How can a binder cover exposed aromatic rings while accommodating the charged and amide side chains around them? That is the problem posed by this site on an OB-fold nucleic acid binding domain-containing protein from Flavobacterium. All structures and binding effects here are computational predictions, not experimental measurements.

Target: MKNVFFLLIMLTALKSFSQDTIPTSRAKEFIGKEVWVRGTVASVKQATAENNVAYINVDKSFPDNVFTVVINTKYAQRLKLNLAAAKGKKILVKGKITVEKNNGQTPQIFNPTQIQIK

Starting 92-residue helical minibinder: SEELIKELEEEIKELEEILAEMSEQFDKMMEIWFELLDKREKAGGEEKEELEKKLLEITDKQMENHREYRKYFKKLKKAKRELKEEEEEEEQ

Each step makes replacements in the working design, the best binder so far, and is judged against it. Replacements carry forward only where stated.

Problem: Binder F34 rests against target Y75 and R78, and M63 against target T98 and F110. Is F34I/M63Y likely to harm binding?

Solution: Yes, it is predicted to be harmful. Y63 hydrogen-bonds to target T98 and E100, but I34 loses target Y75, which may outweigh that gain.

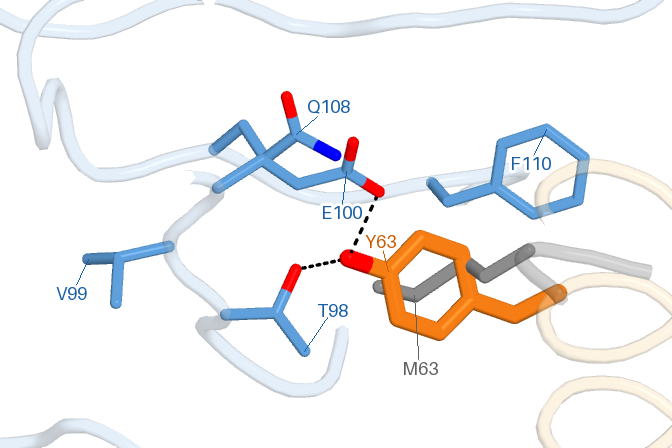
M63Y near target T98, E100 and F110, with the old side chain gray, the new orange and target residues blue. Here and below, any dashes link polar atoms that lie close in one sampled model; the text goes by what most predictions agree on, which may be fewer bonds.

Problem: Binder R40 hydrogen-bonds to the target's T113 backbone, and F73 touches target E50. How does R40Q/F73R alter recognition?

Solution: Predicted recognition is essentially unchanged. Both contacts disappear, but binder E52 gains a hydrogen bond to T113, possibly compensating.

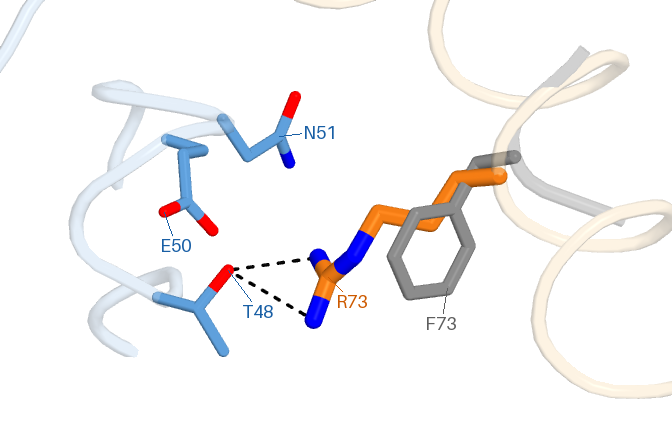
F73R near target E50 and N51.

Problem: Binder F34 covers target Y75 and R78, while Q62 hydrogen-bonds to target N111. Should we expect F34I/Q62Y to improve the binder?

Solution: No, expect a decline. I34 keeps both partners. Y62 reaches target N52, N72 and F110, perhaps crowding binder F26 and T59, which lose contacts there.

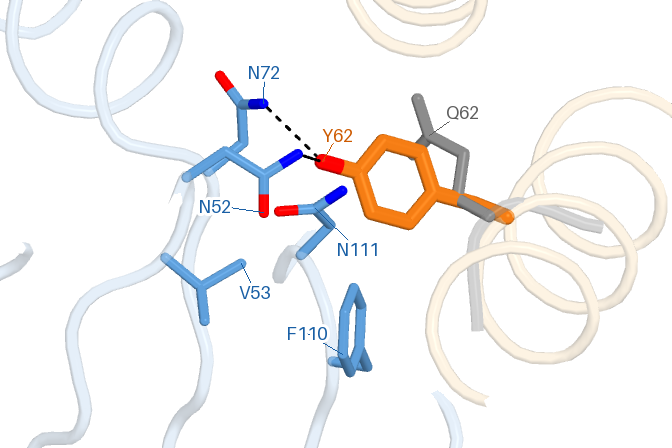
Q62Y near target N52, N72, F110 and N111.

Problem: Binder L37 touches target Y75, and L56 touches target E34. Is L37M/L56F harmful or helpful to the complex?

Solution: Neither; the prediction is roughly neutral. M37 shifts to target T113, and F56 adds target K96 and T113. Losing binder D38's salt bridge may offset these gains.

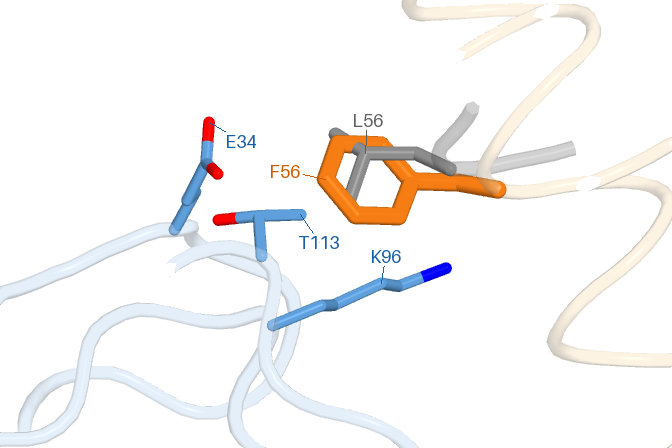
L56F near target E34, K96 and T113.

Problem: Binder D27 and R67 form salt bridges with target K74 and E100 respectively; F34 covers target Y75 and R78. Is D27E/F34Y/R67D likely to harm binding?

Solution: No, it is predicted to be neutral. E27 and Y34 preserve their predecessors' contacts. D67 loses E100, suggesting that this bridge is dispensable.

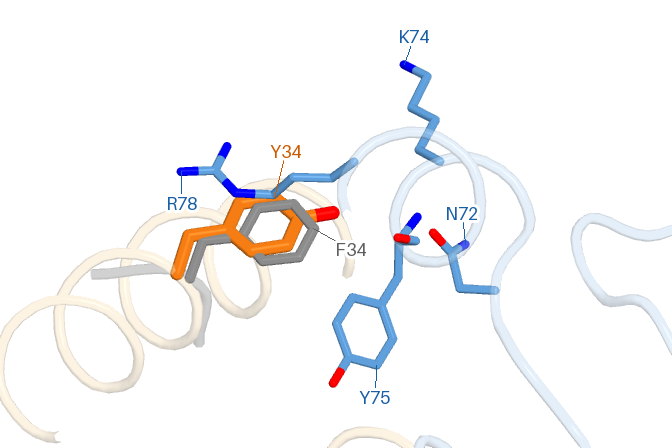
F34Y near target Y75 and R78.

Problem: Binder F26 lies against target N52, N72 and F110, while E41 and R70 graze target Q114 and Y55. How does F26W/E41L/R70P alter recognition?

Solution: Predicted recognition worsens. W26 keeps the same partners, so contacts explain little. Proline may distort the binder's second helix.

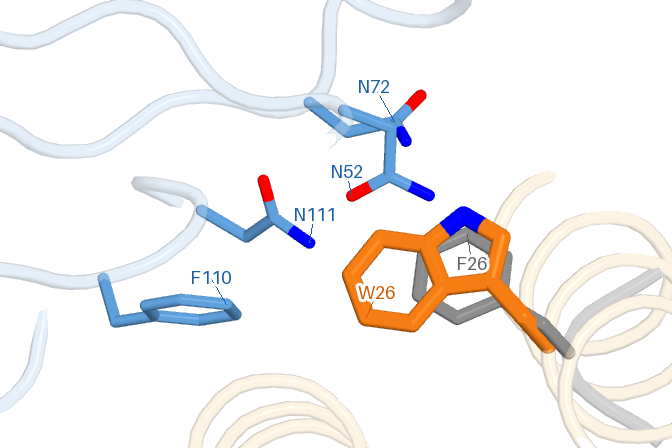
F26W near target N52, N72 and F110, with the old binder overlaid on the new pose.

Problem: Binder L56 and F73 touch target E34 and E50 respectively. If we introduce L56I/F73L, should the binder improve?

Solution: Yes, improvement is expected, and both replacements enter the working design. L73 retains E50, I56 adds target G95, K96 and T113, and binder E52 engages target K94 and T113. Isoleucine may fit this strand surface better, though its effect is not isolated.

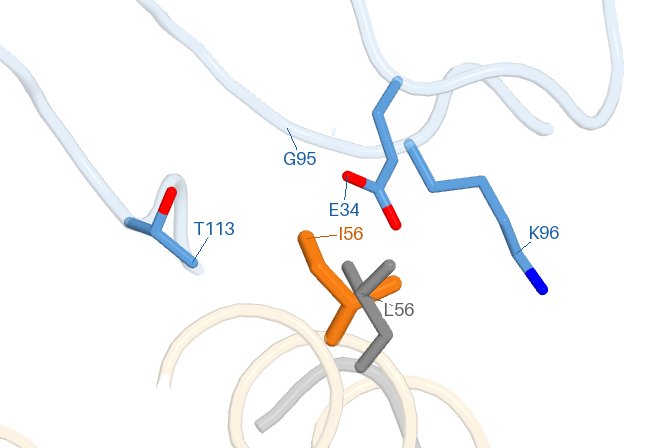
L56I near target E34, G95, K96 and T113.

Problem: Binder W33 leans on target Y75 and N111, and R67 pairs with target E100. Is W33G/R67N harmful or helpful?

Solution: Helpful, by prediction, and both carry forward. G33 makes no lasting contact, while N67 hydrogen-bonds to E100. Binder M30 and L37 gain target Y75 and R78 respectively, so removing the bulky ring may let its neighbours settle closer.

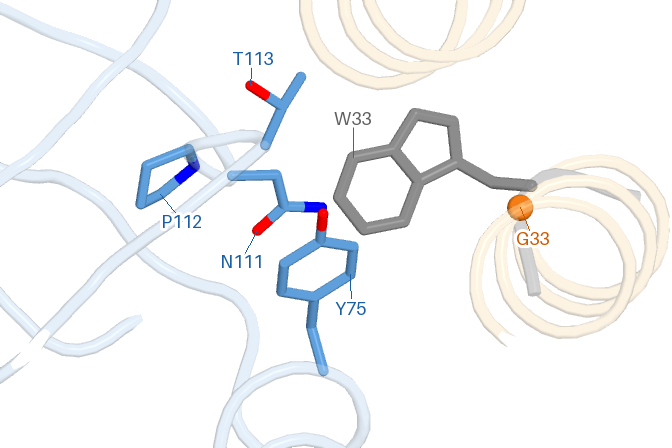
W33G near target Y75 and N111.

Problem: Binder E52 hydrogen-bonds to target T113; M63 and H66 flank target F110, also touching its neighbours T98 and V53. Is E52D/M63Q/H66N likely to harm binding?

Solution: Yes, severe harm is predicted. D52 pairs with target K94 but approaches the target's like-charged E34. Q63 hydrogen-bonds to target T98 and E100, and N66 loses V53. Reduced hydrophobic cover may contribute.

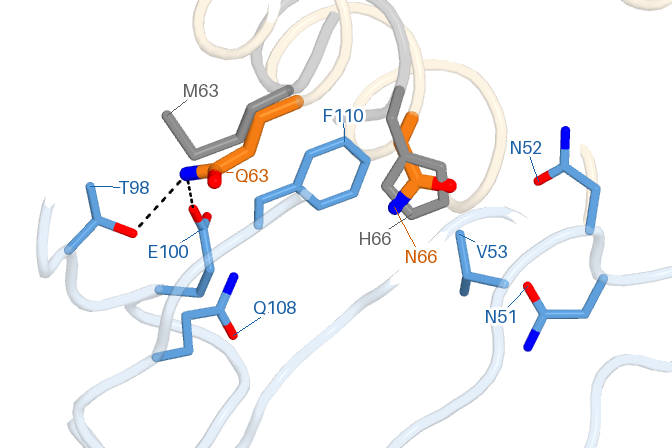
M63Q/H66N near target V53, T98, E100 and F110.

Problem: Binder I56 contacts target E34, G95 and T113, and H66 contacts target V53 and F110. How does I56S/H66F alter recognition?

Solution: Modelled recognition worsens. F66 keeps both partners, while S56 trades packing for a hydrogen bond to E34. Serine is probably too small for this surface.

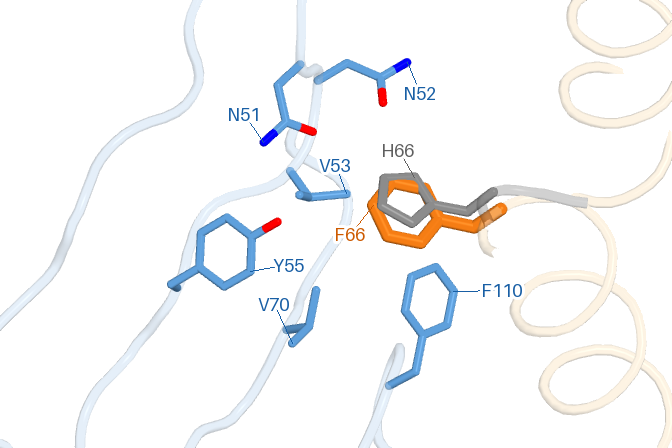
H66F near target V53 and F110.

Problem: Binder D27 and K77 form salt bridges with target K74 and E50, and E52 hydrogen-bonds to target T113. Should D27L/E52Y/K77M improve the binder?

Solution: No, expect a steep decline. No reliable binding arrangement emerges, leaving the new contacts unknown. The lost charges may help orient the binder.

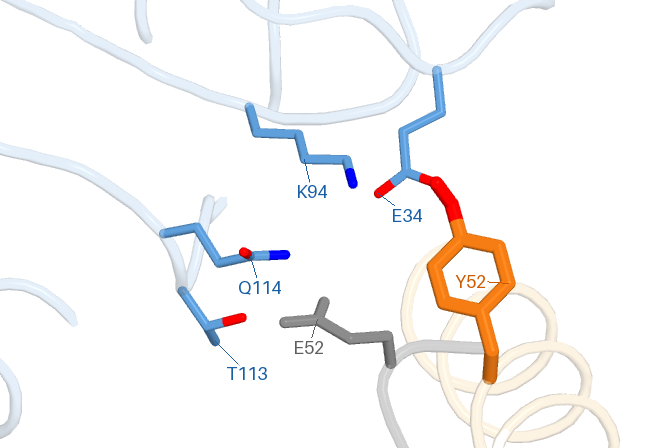
E52Y near target E34, K94 and T113.

Problem: Binder R40 and R70 hydrogen-bond to target T113 and N51, while H66 touches target V53 and F110. Is R40K/H66M/R70K harmful or helpful?

Solution: The prediction is harmful. K40 and M66 keep their partners, but K70 loses N51. Binder E52 and Q62 also lose hydrogen bonds, suggesting a weakened polar network.

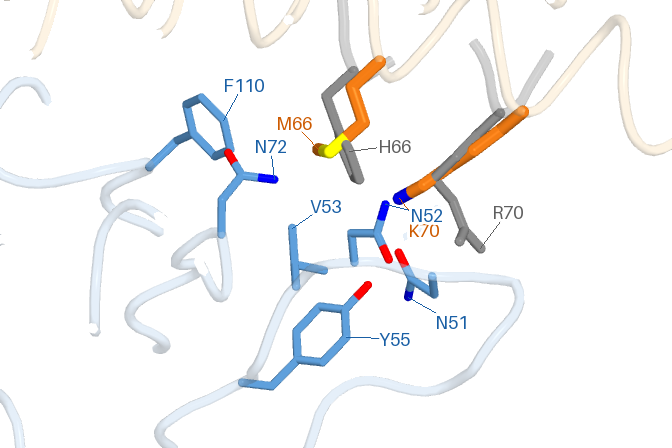
H66M/R70K near target N51, V53, Y55 and F110.

Problem: Binder D38 pairs with target R78, and R40 bonds to the target's T113 backbone. Is D38Y/R40S likely to harm binding?

Solution: Yes, harm is expected. Neither new residue holds a contact. Both interactions also vanish in the neutral L37M/L56F step, so the accompanying loss of packing on target N72, K74 and Y75 may matter.

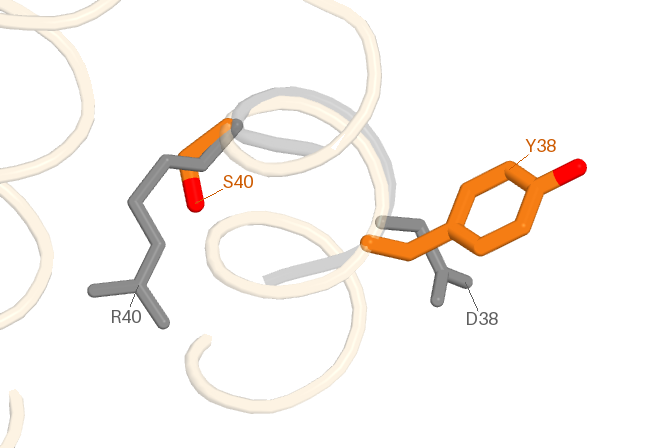
D38Y/R40S, with the old binder overlaid on the new pose and no target residue near enough to draw.

Problem: Binder M30 lies across target N72, K74 and Y75, and L73 brushes target E50. How does M30Q/L73F alter recognition?

Solution: Predicted recognition worsens greatly. Q30 abandons those partners for a hydrogen bond to target N111. F73 restores an earlier E50 contact, making position 30 the likelier cause.

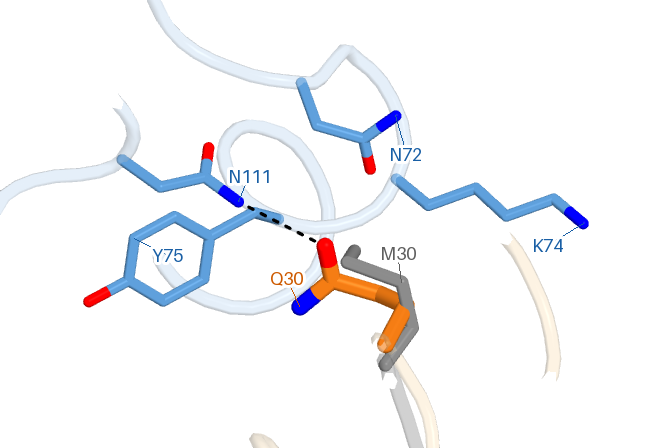
M30Q near target N72, K74, Y75 and N111.

Problem: Binder M30 contacts target N72, K74 and Y75, R70 hydrogen-bonds to target N51, and L73 grazes target E50. Should we expect improvement from M30D/R70Q/L73V?

Solution: Yes, improvement is expected, and all three join the working design. D30 hydrogen-bonds to N72, while Q70 and V73 hardly reach the target. A short hydrogen-bond acceptor may suit N72's amide, although added packing by binder E52 and I56 could also contribute.

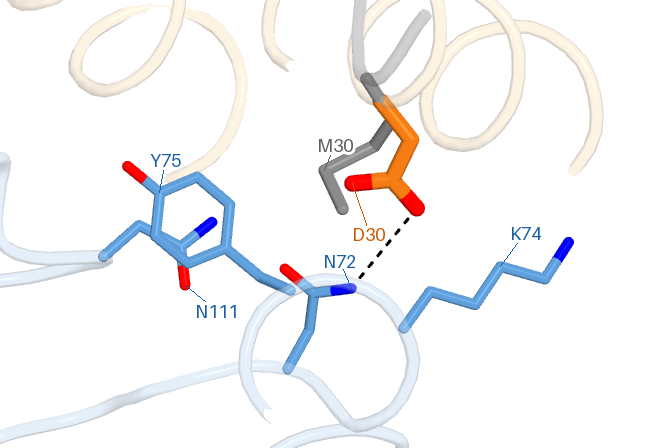
M30D near target N72, K74 and Y75.

Problem: Binder D30 hydrogen-bonds to target N72, and L37 rests on target Y75 and R78. Is D30T/L37Q harmful or helpful?

Solution: It is predicted to be very harmful. T30 only skims N72, and Q37 hydrogen-bonds to Y75 but loses R78. Both may loosen the first helix's hold.

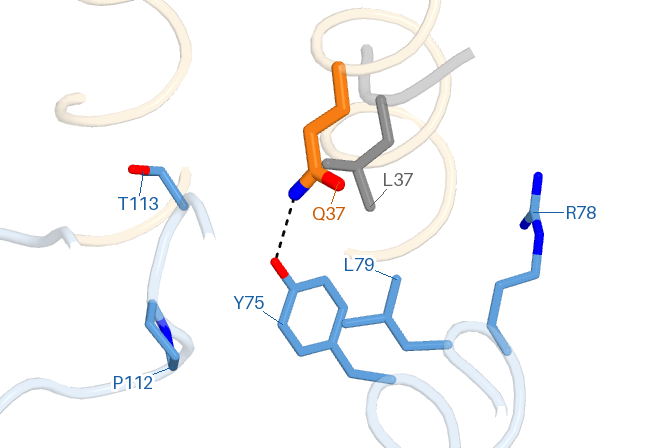
L37Q near target Y75 and R78.

Problem: Binder F26 covers target N72 and F110, and L37 covers target Y75 and R78. Is F26H/L37V likely to harm binding?

Solution: Yes, a large loss is predicted. The binder cannot be placed with confidence. A more polar ring and a shorter aliphatic side chain may supply too little packing.

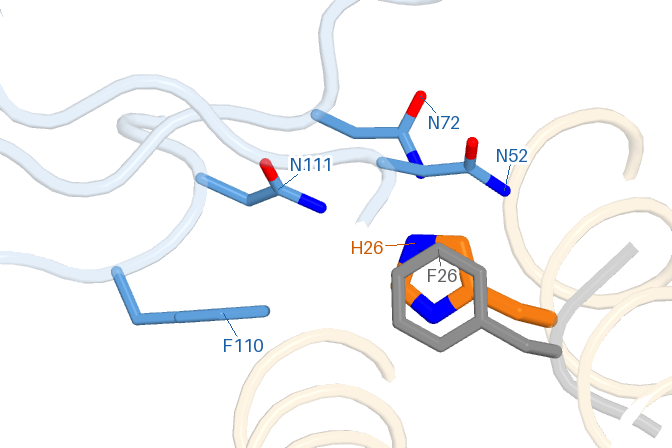
F26H near target N52, N72 and F110.

Problem: Binder F26 sits against target N72 and F110, while V73 scarcely reaches target E50. How does F26N/V73D alter recognition?

Solution: Computed recognition worsens sharply. N26 hydrogen-bonds to N72 but loses F110, and D73 puts negative charge beside E50. Lost aromatic packing and repulsion are both plausible causes.

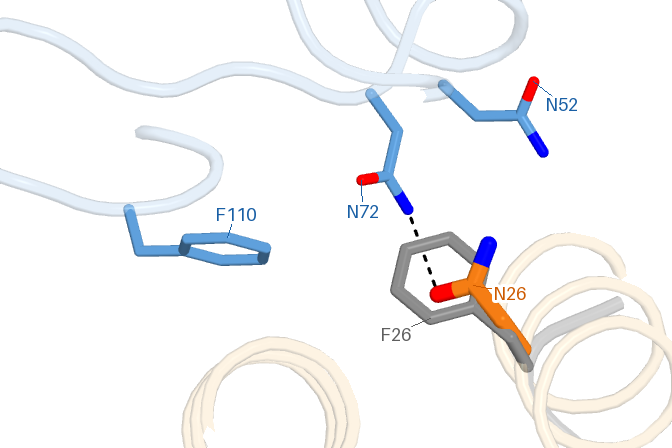
F26N near target N52, N72 and F110.

Problem: Binder F34 spans target K74, Y75 and R78, D38 pairs with R78, and V73 grazes target E50. Should F34H/D38N/V73I improve the binder?

Solution: No, expect a large decline. H34 retains only R78, N38 loses the salt bridge, and I73 stays peripheral. Poorer coverage of the target helix is the likely reason.

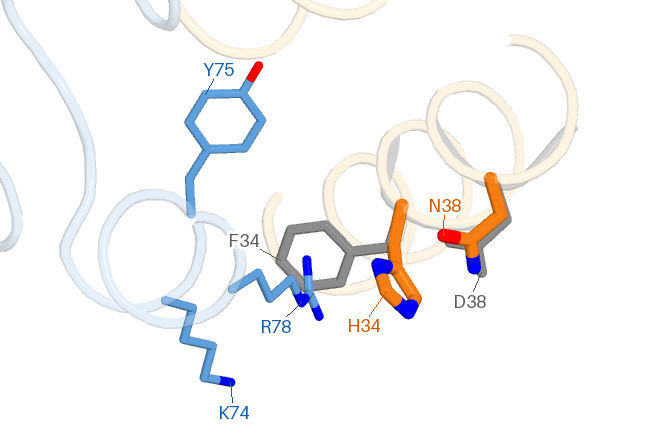
F34H/D38N near target K74, Y75 and R78.

The best design overall carries M30D/W33G/L56I/R67N/R70Q/F73V and is predicted to be far better than the start.

Final sequence: SEELIKELEEEIKELEEILAEMSEQFDKMDEIGFELLDKREKAGGEEKEELEKKLIEITDKQMENHNEYQKYVKKLKKAKRELKEEEEEEEQ

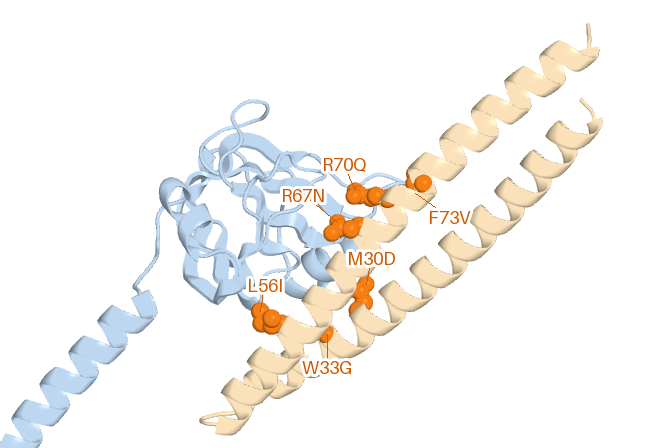
The final complex, with the target pale blue, the binder pale orange and side chains that differ from the start as orange spheres.

The predictions favor hydrophobic packing bordered by well-placed polar groups, although grouped replacements leave individual contributions uncertain. On the binder's first helix, they favor phenylalanine at 26 against target N72 and F110, phenylalanine or tyrosine at 34 against target Y75 and R78, and leucine or methionine at 37. A small residue at 33 and an aspartate at 30 that reaches target N72 fit alongside these.

On the second helix, they favor isoleucine at 56 against the target's strands, with M63 and H66 around target F110. At the border, binder D27, D38, D60 and K77 pair with target K74, R78, K96 and E50 respectively. Binder R40 and E52 hydrogen-bond to target T113, Q62 to target N111, and N67 to target E100.

The predictions argue against stripping several border charges together, placing an acid beside target E50, or putting proline within a helix. They also disfavor trading the packing at binder positions 26, 34, 37, 56 or 63 for more polar side chains, even when new hydrogen bonds form.